# Varying a minibinder against a PEP-CTERM protein

The target, a PEP-CTERM sorting domain-containing protein from Aliiroseovarius: MIRLSLLIIGLSTSAAFSNPITQVPYDTIAQTAAGLIDFEEYPVLPEPGQAIQGTIHAPGAALGAMLNGQALGEEEGFAALEGAPTRPPRVLQPTHTPPHAVAFHAGFGSNALFPLGPDGFEKRSGRGEGVLAISFDAPIQSFALRLHLDYADPLGSRPAPGPVQLHFYGADASLSHVAQVTPGHGVHSFGFQSDAPIMAITLTHQDPGGIAIDDIRYSLKNLAN

The starting binder, 63 residues long: MRRYRERGGHRYLNVYFYYEDENGRVVSERVLFDEDHPDFDEALEEFYEENEEDIERFGVEID

The site consists mostly of target loops, which the binder meets chiefly with three strands. It offers charges at Glu47, Arg124, Arg127 and Glu129, and nonpolar surface at Phe104, Pro208 and parts of the stretch from Tyr151 to Pro159. Below, Val44, Pro46, Glu47 and all residues numbered above 63 belong to the target.

All structures and outcomes here are computed, not measured. Each design is made from and compared with the reference, the best design so far.

## Around target Arg124 and Glu47

The first design is Y16L/E61R. Binder Tyr16 hydrogen-bonds to the backbone of target Arg124 and Ser125, and Glu61 forms a salt bridge with Arg124. With these replacements, the binder is expected to bind far more tightly, and it becomes the reference. Leu16 rests against Glu47 and Arg124, Arg61 bonds to the Glu122 backbone, and binder Asn14 gains a hydrogen bond with Arg124. The smaller leucine may let the sheet settle better, though either replacement could be responsible.

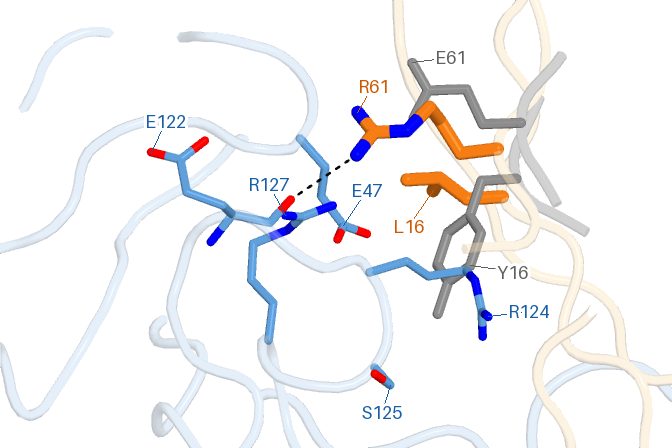
Y16L/E61R, with old side chains gray, new ones orange, and target residues, including Glu47, Glu122 and Arg124, blue. Dashes in these pictures mark polar contacts in a single prediction; some don't hold up in repeat predictions, and the text doesn't count them.

Y12R/S28N/A43E alters binder Tyr12, which lies against target Arg158 and Pro208; Ser28, which bonds to the Glu47 backbone; and Ala43, which touches Leu155. The predicted hold loosens sharply, and the reference stays. No reliable pose emerges, but arginine beside Arg158 and glutamate beside Leu155 are both plausible mismatches.

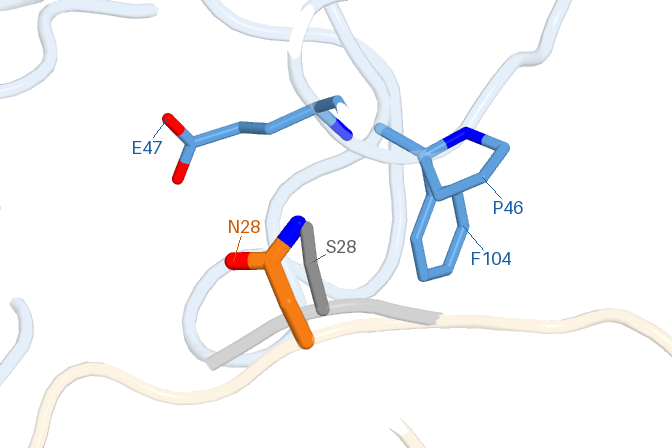
S28N, overlaid on the reference pose, near target Pro46, Glu47 and Phe104.

L16F/R61M replaces the binder leucine beside target Glu47 and Arg124 and the arginine that reaches Glu122. Modelled binding moves steeply downward. With no dependable structure, crowding by the phenylalanine ring is only a guess.

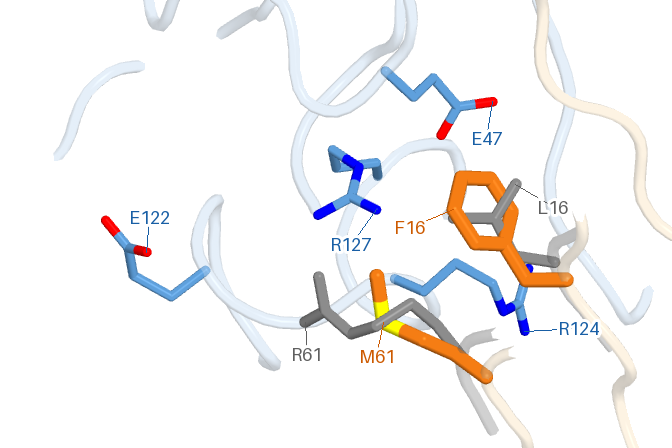
L16F/R61M beside target Glu47, Glu122, Arg124 and Arg127.

## The first strand and the target's prolines

R7Y changes binder Arg7, which touches target Pro161 and Pro208 and bonds to the Ala160 backbone. The computed effect is favorable, and Tyr7 joins the reference. It lies along Arg158 to Pro161, keeps Pro208, and bonds to the backbone of Ala160 and Gly162. Aromatic rings stack well on prolines, which probably explains the gain.

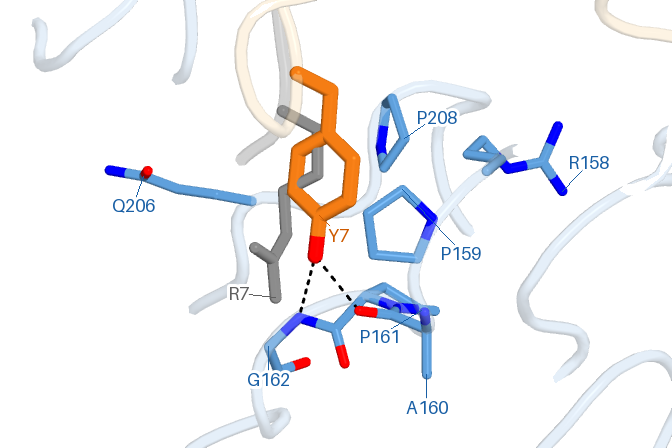
R7Y beside target Pro159, Ala160, Pro161 and Pro208.

## Across the sheet

In R2Y/Y19F/R30D, binder Arg2 and Tyr19 only graze the target, whereas Arg30 pairs with Glu47 and bonds to the backbone of Arg124, Arg127 and Gly209. The variant is modelled as a much weaker binder and cannot be placed with confidence. Repulsion between Asp30 and target Glu47 is one possible cause.

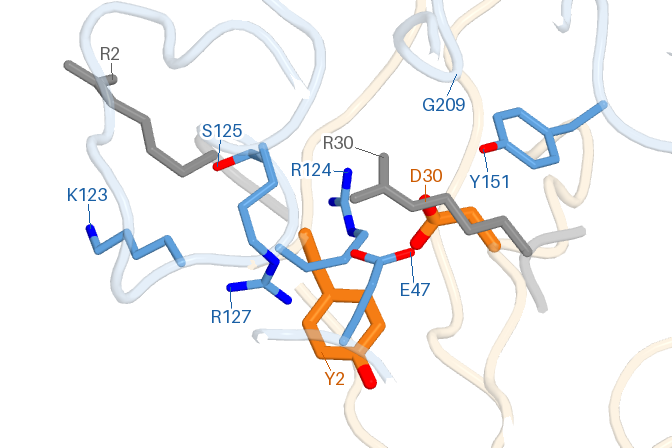
R30D and R2Y, overlaid on the reference pose, near target Glu47, Arg124 and Arg127.

Y12H/S28T replaces the binder ring on target Arg158 and the serine at the Glu47 backbone. The binder is expected to bind far less tightly. His12 hardly reaches Arg158, Thr28 bonds to Glu47 but no longer to its backbone, and binder Tyr7 loses its Ala160 bond. Either replacement may shift the sheet.

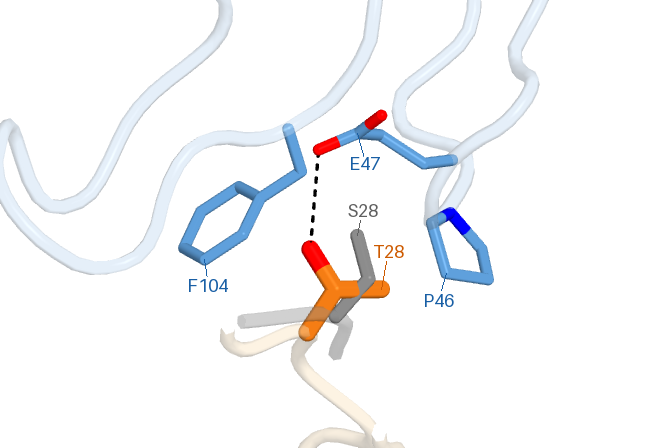
S28T beside target Pro46, Glu47 and Phe104.

## The binder's tail

F17L/R61F/I62E involves binder Phe17, which has no steady target contact; Arg61, bonded to Glu122; and Ile62, which brushes Arg124. The predicted hold loosens. Phe61 leans on Arg124 without the Glu122 bond, while Leu17 and Glu62 make no lasting contact. The cost could lie in that lost bond or in the binder's own packing.

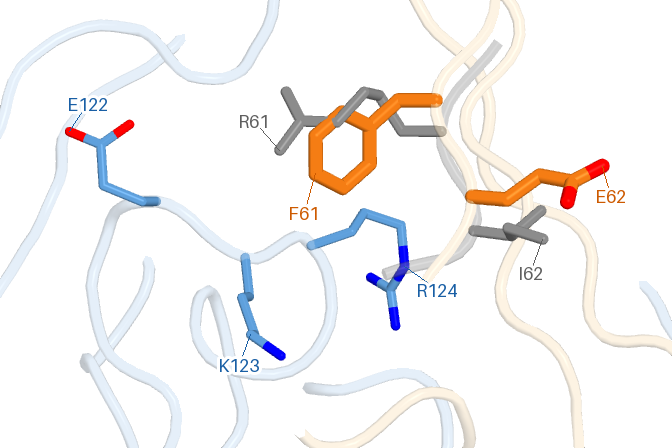
R61F and I62E near target Glu122, Lys123 and Arg124.

Y7R/H37S/R61E removes binder Tyr7 from the target's prolines, His37 from Leu155 and Arg61 from Glu122. Computed binding moves downward. Arg7 and Ser37 only skim the surface, and a new salt bridge from Glu61 to target Arg127 apparently cannot make up for the lost packing.

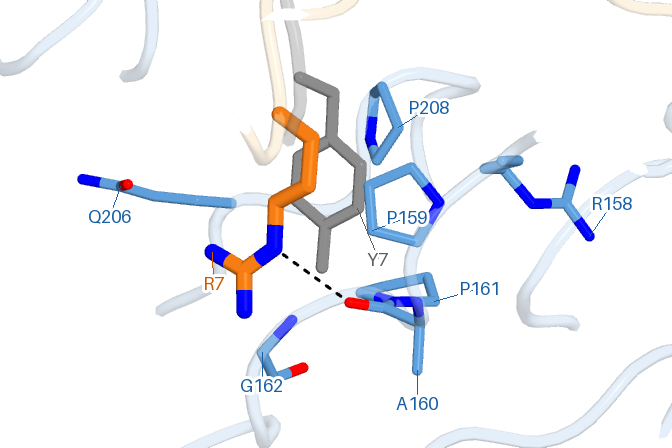
Y7R beside target Pro159, Pro161, Gln206 and Pro208.

## Near target Pro46 and Ala106

S28Y replaces only the binder serine bonded to the target Glu47 backbone. The predicted effect is strongly unfavorable, with no trustworthy pose. Tyrosine probably lacks room. The asparagine and threonine designs also fit a preference for serine, though both carry other replacements.

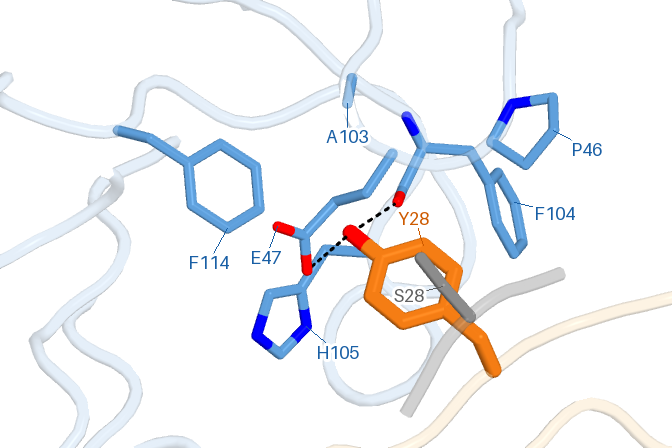
S28Y among target Pro46, Glu47, Phe104 and Phe114.

Y19W enlarges binder Tyr19, which just reaches target Ala106. The variant is modelled as about equally strong, so the reference keeps tyrosine. Trp19 settles on Ala106, but binder Arg5 loses a salt bridge to Asp119, and such changes may cancel.

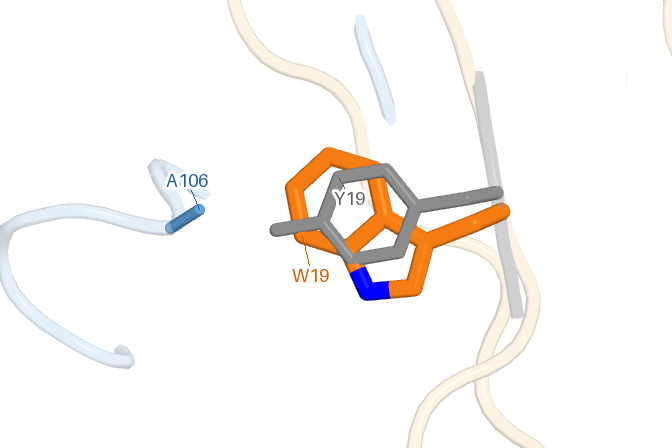
Y19W beside target Ala106.

## Around target Glu129, Arg158 and Pro208

In R5I/E29V, binder Arg5 starts with salt bridges to target Asp119 and Glu129, while Glu29 has only glancing contacts. The binder is expected to bind far less tightly. Ile5 touches Ser125 and Pro208, and Val29 has no steady partner. Losing the charge pairs is the likeliest cause.

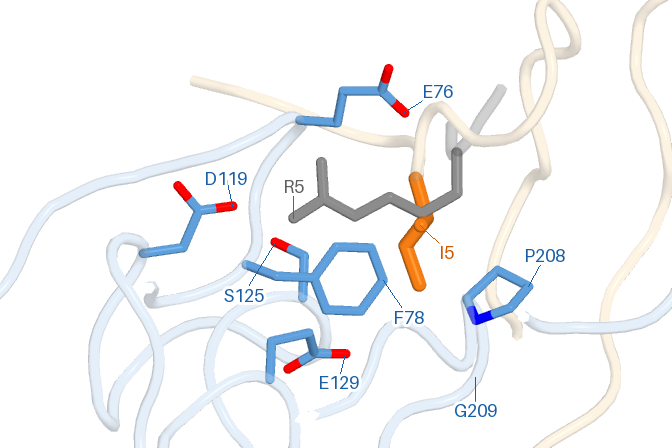
R5I near target Asp119, Ser125, Glu129 and Pro208.

R25Y/L32F changes binder Arg25, lying on target Val44 and Phe104, and Leu32, set against Arg158, Pro208 and Gly209. The predicted hold loosens greatly. Tyr25 loses its contacts, while Phe32 keeps those of leucine and adds Tyr151. Lost packing at 25 or excess bulk at 32 could be to blame.

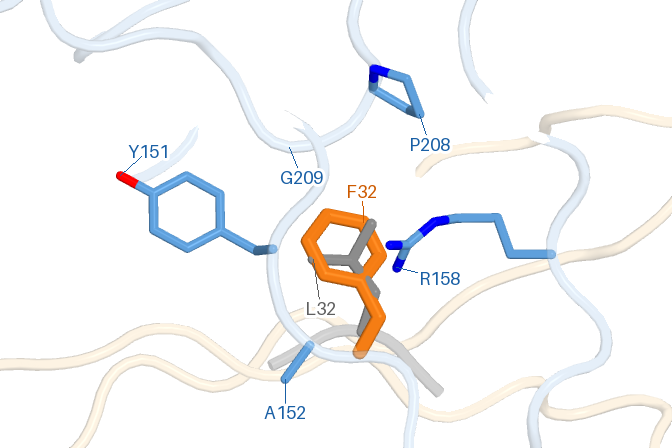
L32F among target Tyr151, Arg158, Pro208 and Gly209.

N14Y/F33I/D34L alters binder Asn14 at target Arg124, Phe33 on Pro154, and Asp34, hydrogen-bonded to Ser157. Modelled binding moves far downward, and the pose is uncertain. Leucine cannot supply aspartate's side-chain bond, but the three effects cannot be separated.

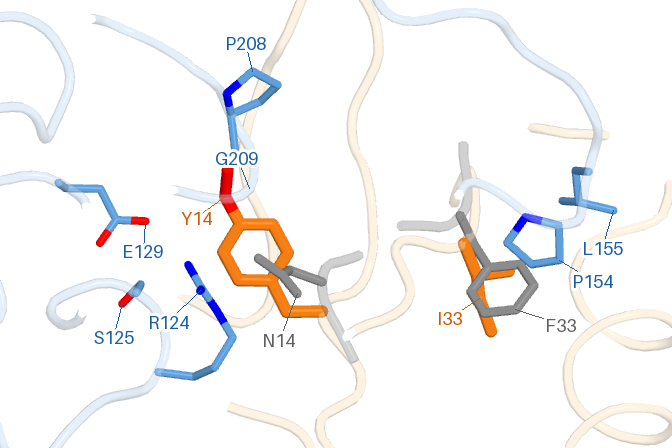
N14Y and F33I near target Arg124, Ser125, Pro154 and Leu155.

Y12Q removes the binder ring resting on target Arg158. The computed effect is about neutral, and the reference stays. Gln12 also lies against Arg158, suggesting that this contact does not need a ring.

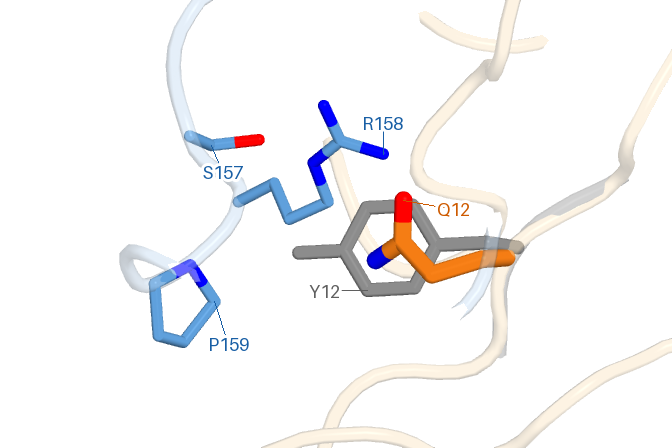
Y12Q beside target Ser157, Arg158 and Pro159.

## The third strand and target Tyr151

Y12F/R30T/I62Y changes binder Tyr12 on target Arg158, Ile62 at the fringe of Arg124, and Arg30, which pairs with Glu47 but sits near the positive Arg124 and Arg127. The variant is modelled as a stronger binder and becomes the reference. Phe12 spans Ser157 to Pro159, Thr30 hydrogen-bonds to Arg124 and touches Tyr151, and Tyr62 has no steady contact. Reduced repulsion and broader packing may together outweigh the lost salt bridge.

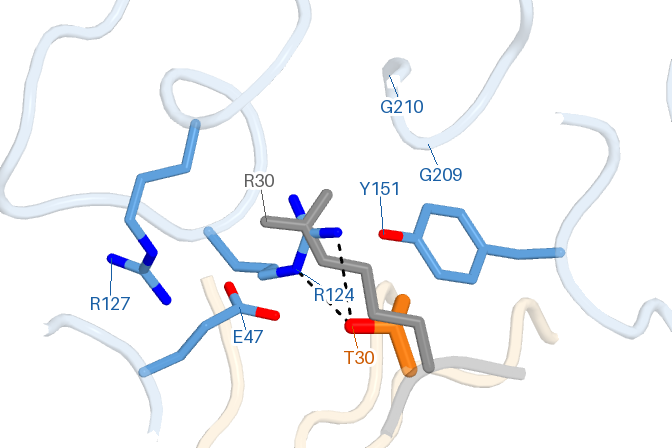
R30T among target Glu47, Arg124, Arg127 and Tyr151.

In R5M/G8L/L32V, binder Arg5 starts paired with target Glu129 and bonded to the backbone of Glu76 and Gly77. Gly8 grazes Pro159, and Leu32 touches Pro208 and Gly209. The binder is expected to bind less tightly. Leu8 gains packing on Pro159, but Met5 disengages and Val32 trades Pro208 and Gly209 for Arg158. Those losses probably dominate.

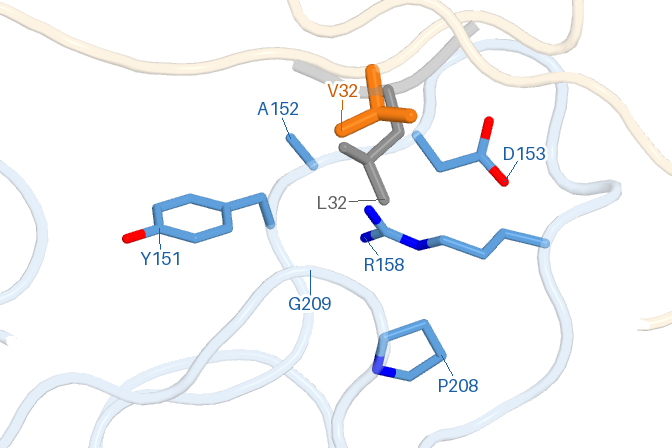
L32V near target Ala152, Arg158, Pro208 and Gly209.

T30W/H37L replaces the binder threonine at target Arg124 and Tyr151 and the histidine on Leu155. The predicted hold loosens sharply. No convincing pose shows why, though the rigid bulk of tryptophan may not fit where threonine or flexible arginine does.

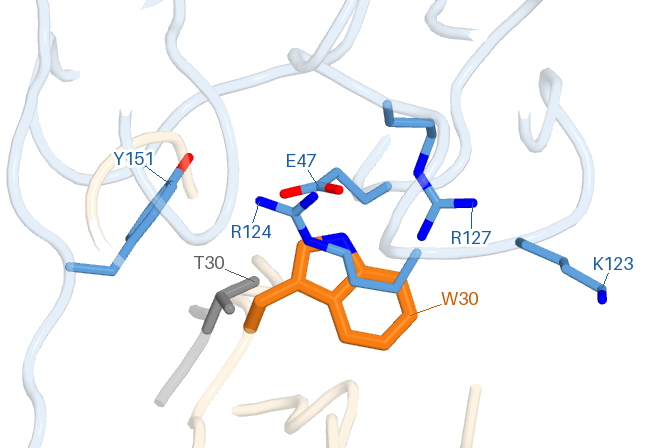
T30W, overlaid on the reference pose, near target Glu47, Arg124 and Tyr151.

L32E puts a charge in place of binder Leu32, which contacts target Pro208 and Gly209 and shares a backbone hydrogen bond with Ala152. Computed binding moves steeply downward. Glu32 keeps the backbone bond and forms a salt bridge with Arg158, but leaves Pro208 and Gly209. The ion pair apparently cannot repay the lost nonpolar packing and the cost of stripping water from a carboxylate.

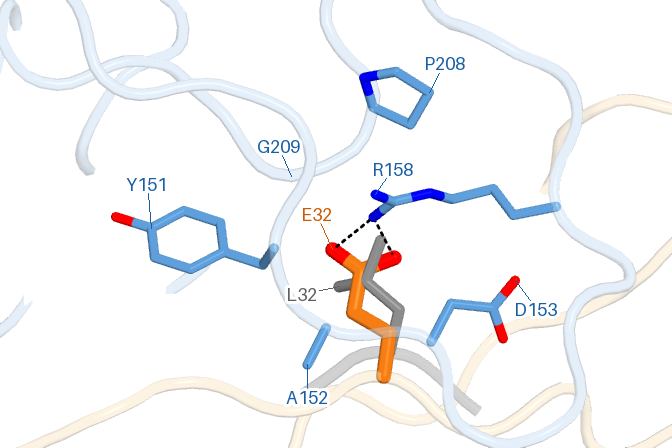
L32E near target Ala152, Arg158, Pro208 and Gly209.

## The whole interface

The best design carries R7Y/Y12F/Y16L/R30T/E61R/I62Y and is predicted to bind far more tightly than the start, in a confidently modelled complex.

Its sequence: MRRYREYGGHRFLNVLFYYEDENGRVVSETVLFDEDHPDFDEALEEFYEENEEDIERFGVRYD

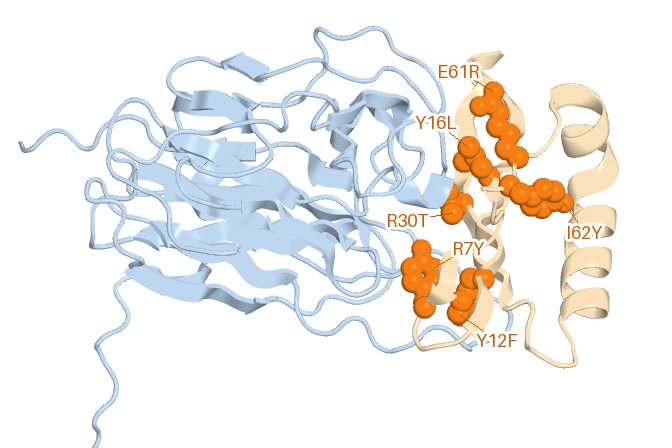
The final complex, with the target pale blue, the binder pale orange and side chains that differ from the start as orange spheres.

The clearest preferences in the predictions come from single replacements in the binder: tyrosine at 7 against the target's prolines, a small serine at 28 by the Glu47 backbone, and nonpolar leucine at 32 against Pro208 and Gly209. With less certainty, combined replacements favor arginine at 5 for target Glu129, leucine at 16 and threonine at 30 beside Arg124, and arginine at 61. They also support keeping the contacts with target Phe104, Pro154 and Leu155.

Binder position 12 accepts tyrosine, phenylalanine or glutamine, and 19 tolerates tryptophan. The predictions disfavor bulk at 28 and an acid at 32, and probably also a nonpolar residue at 5, a ring at 16, and aspartate or tryptophan at 30.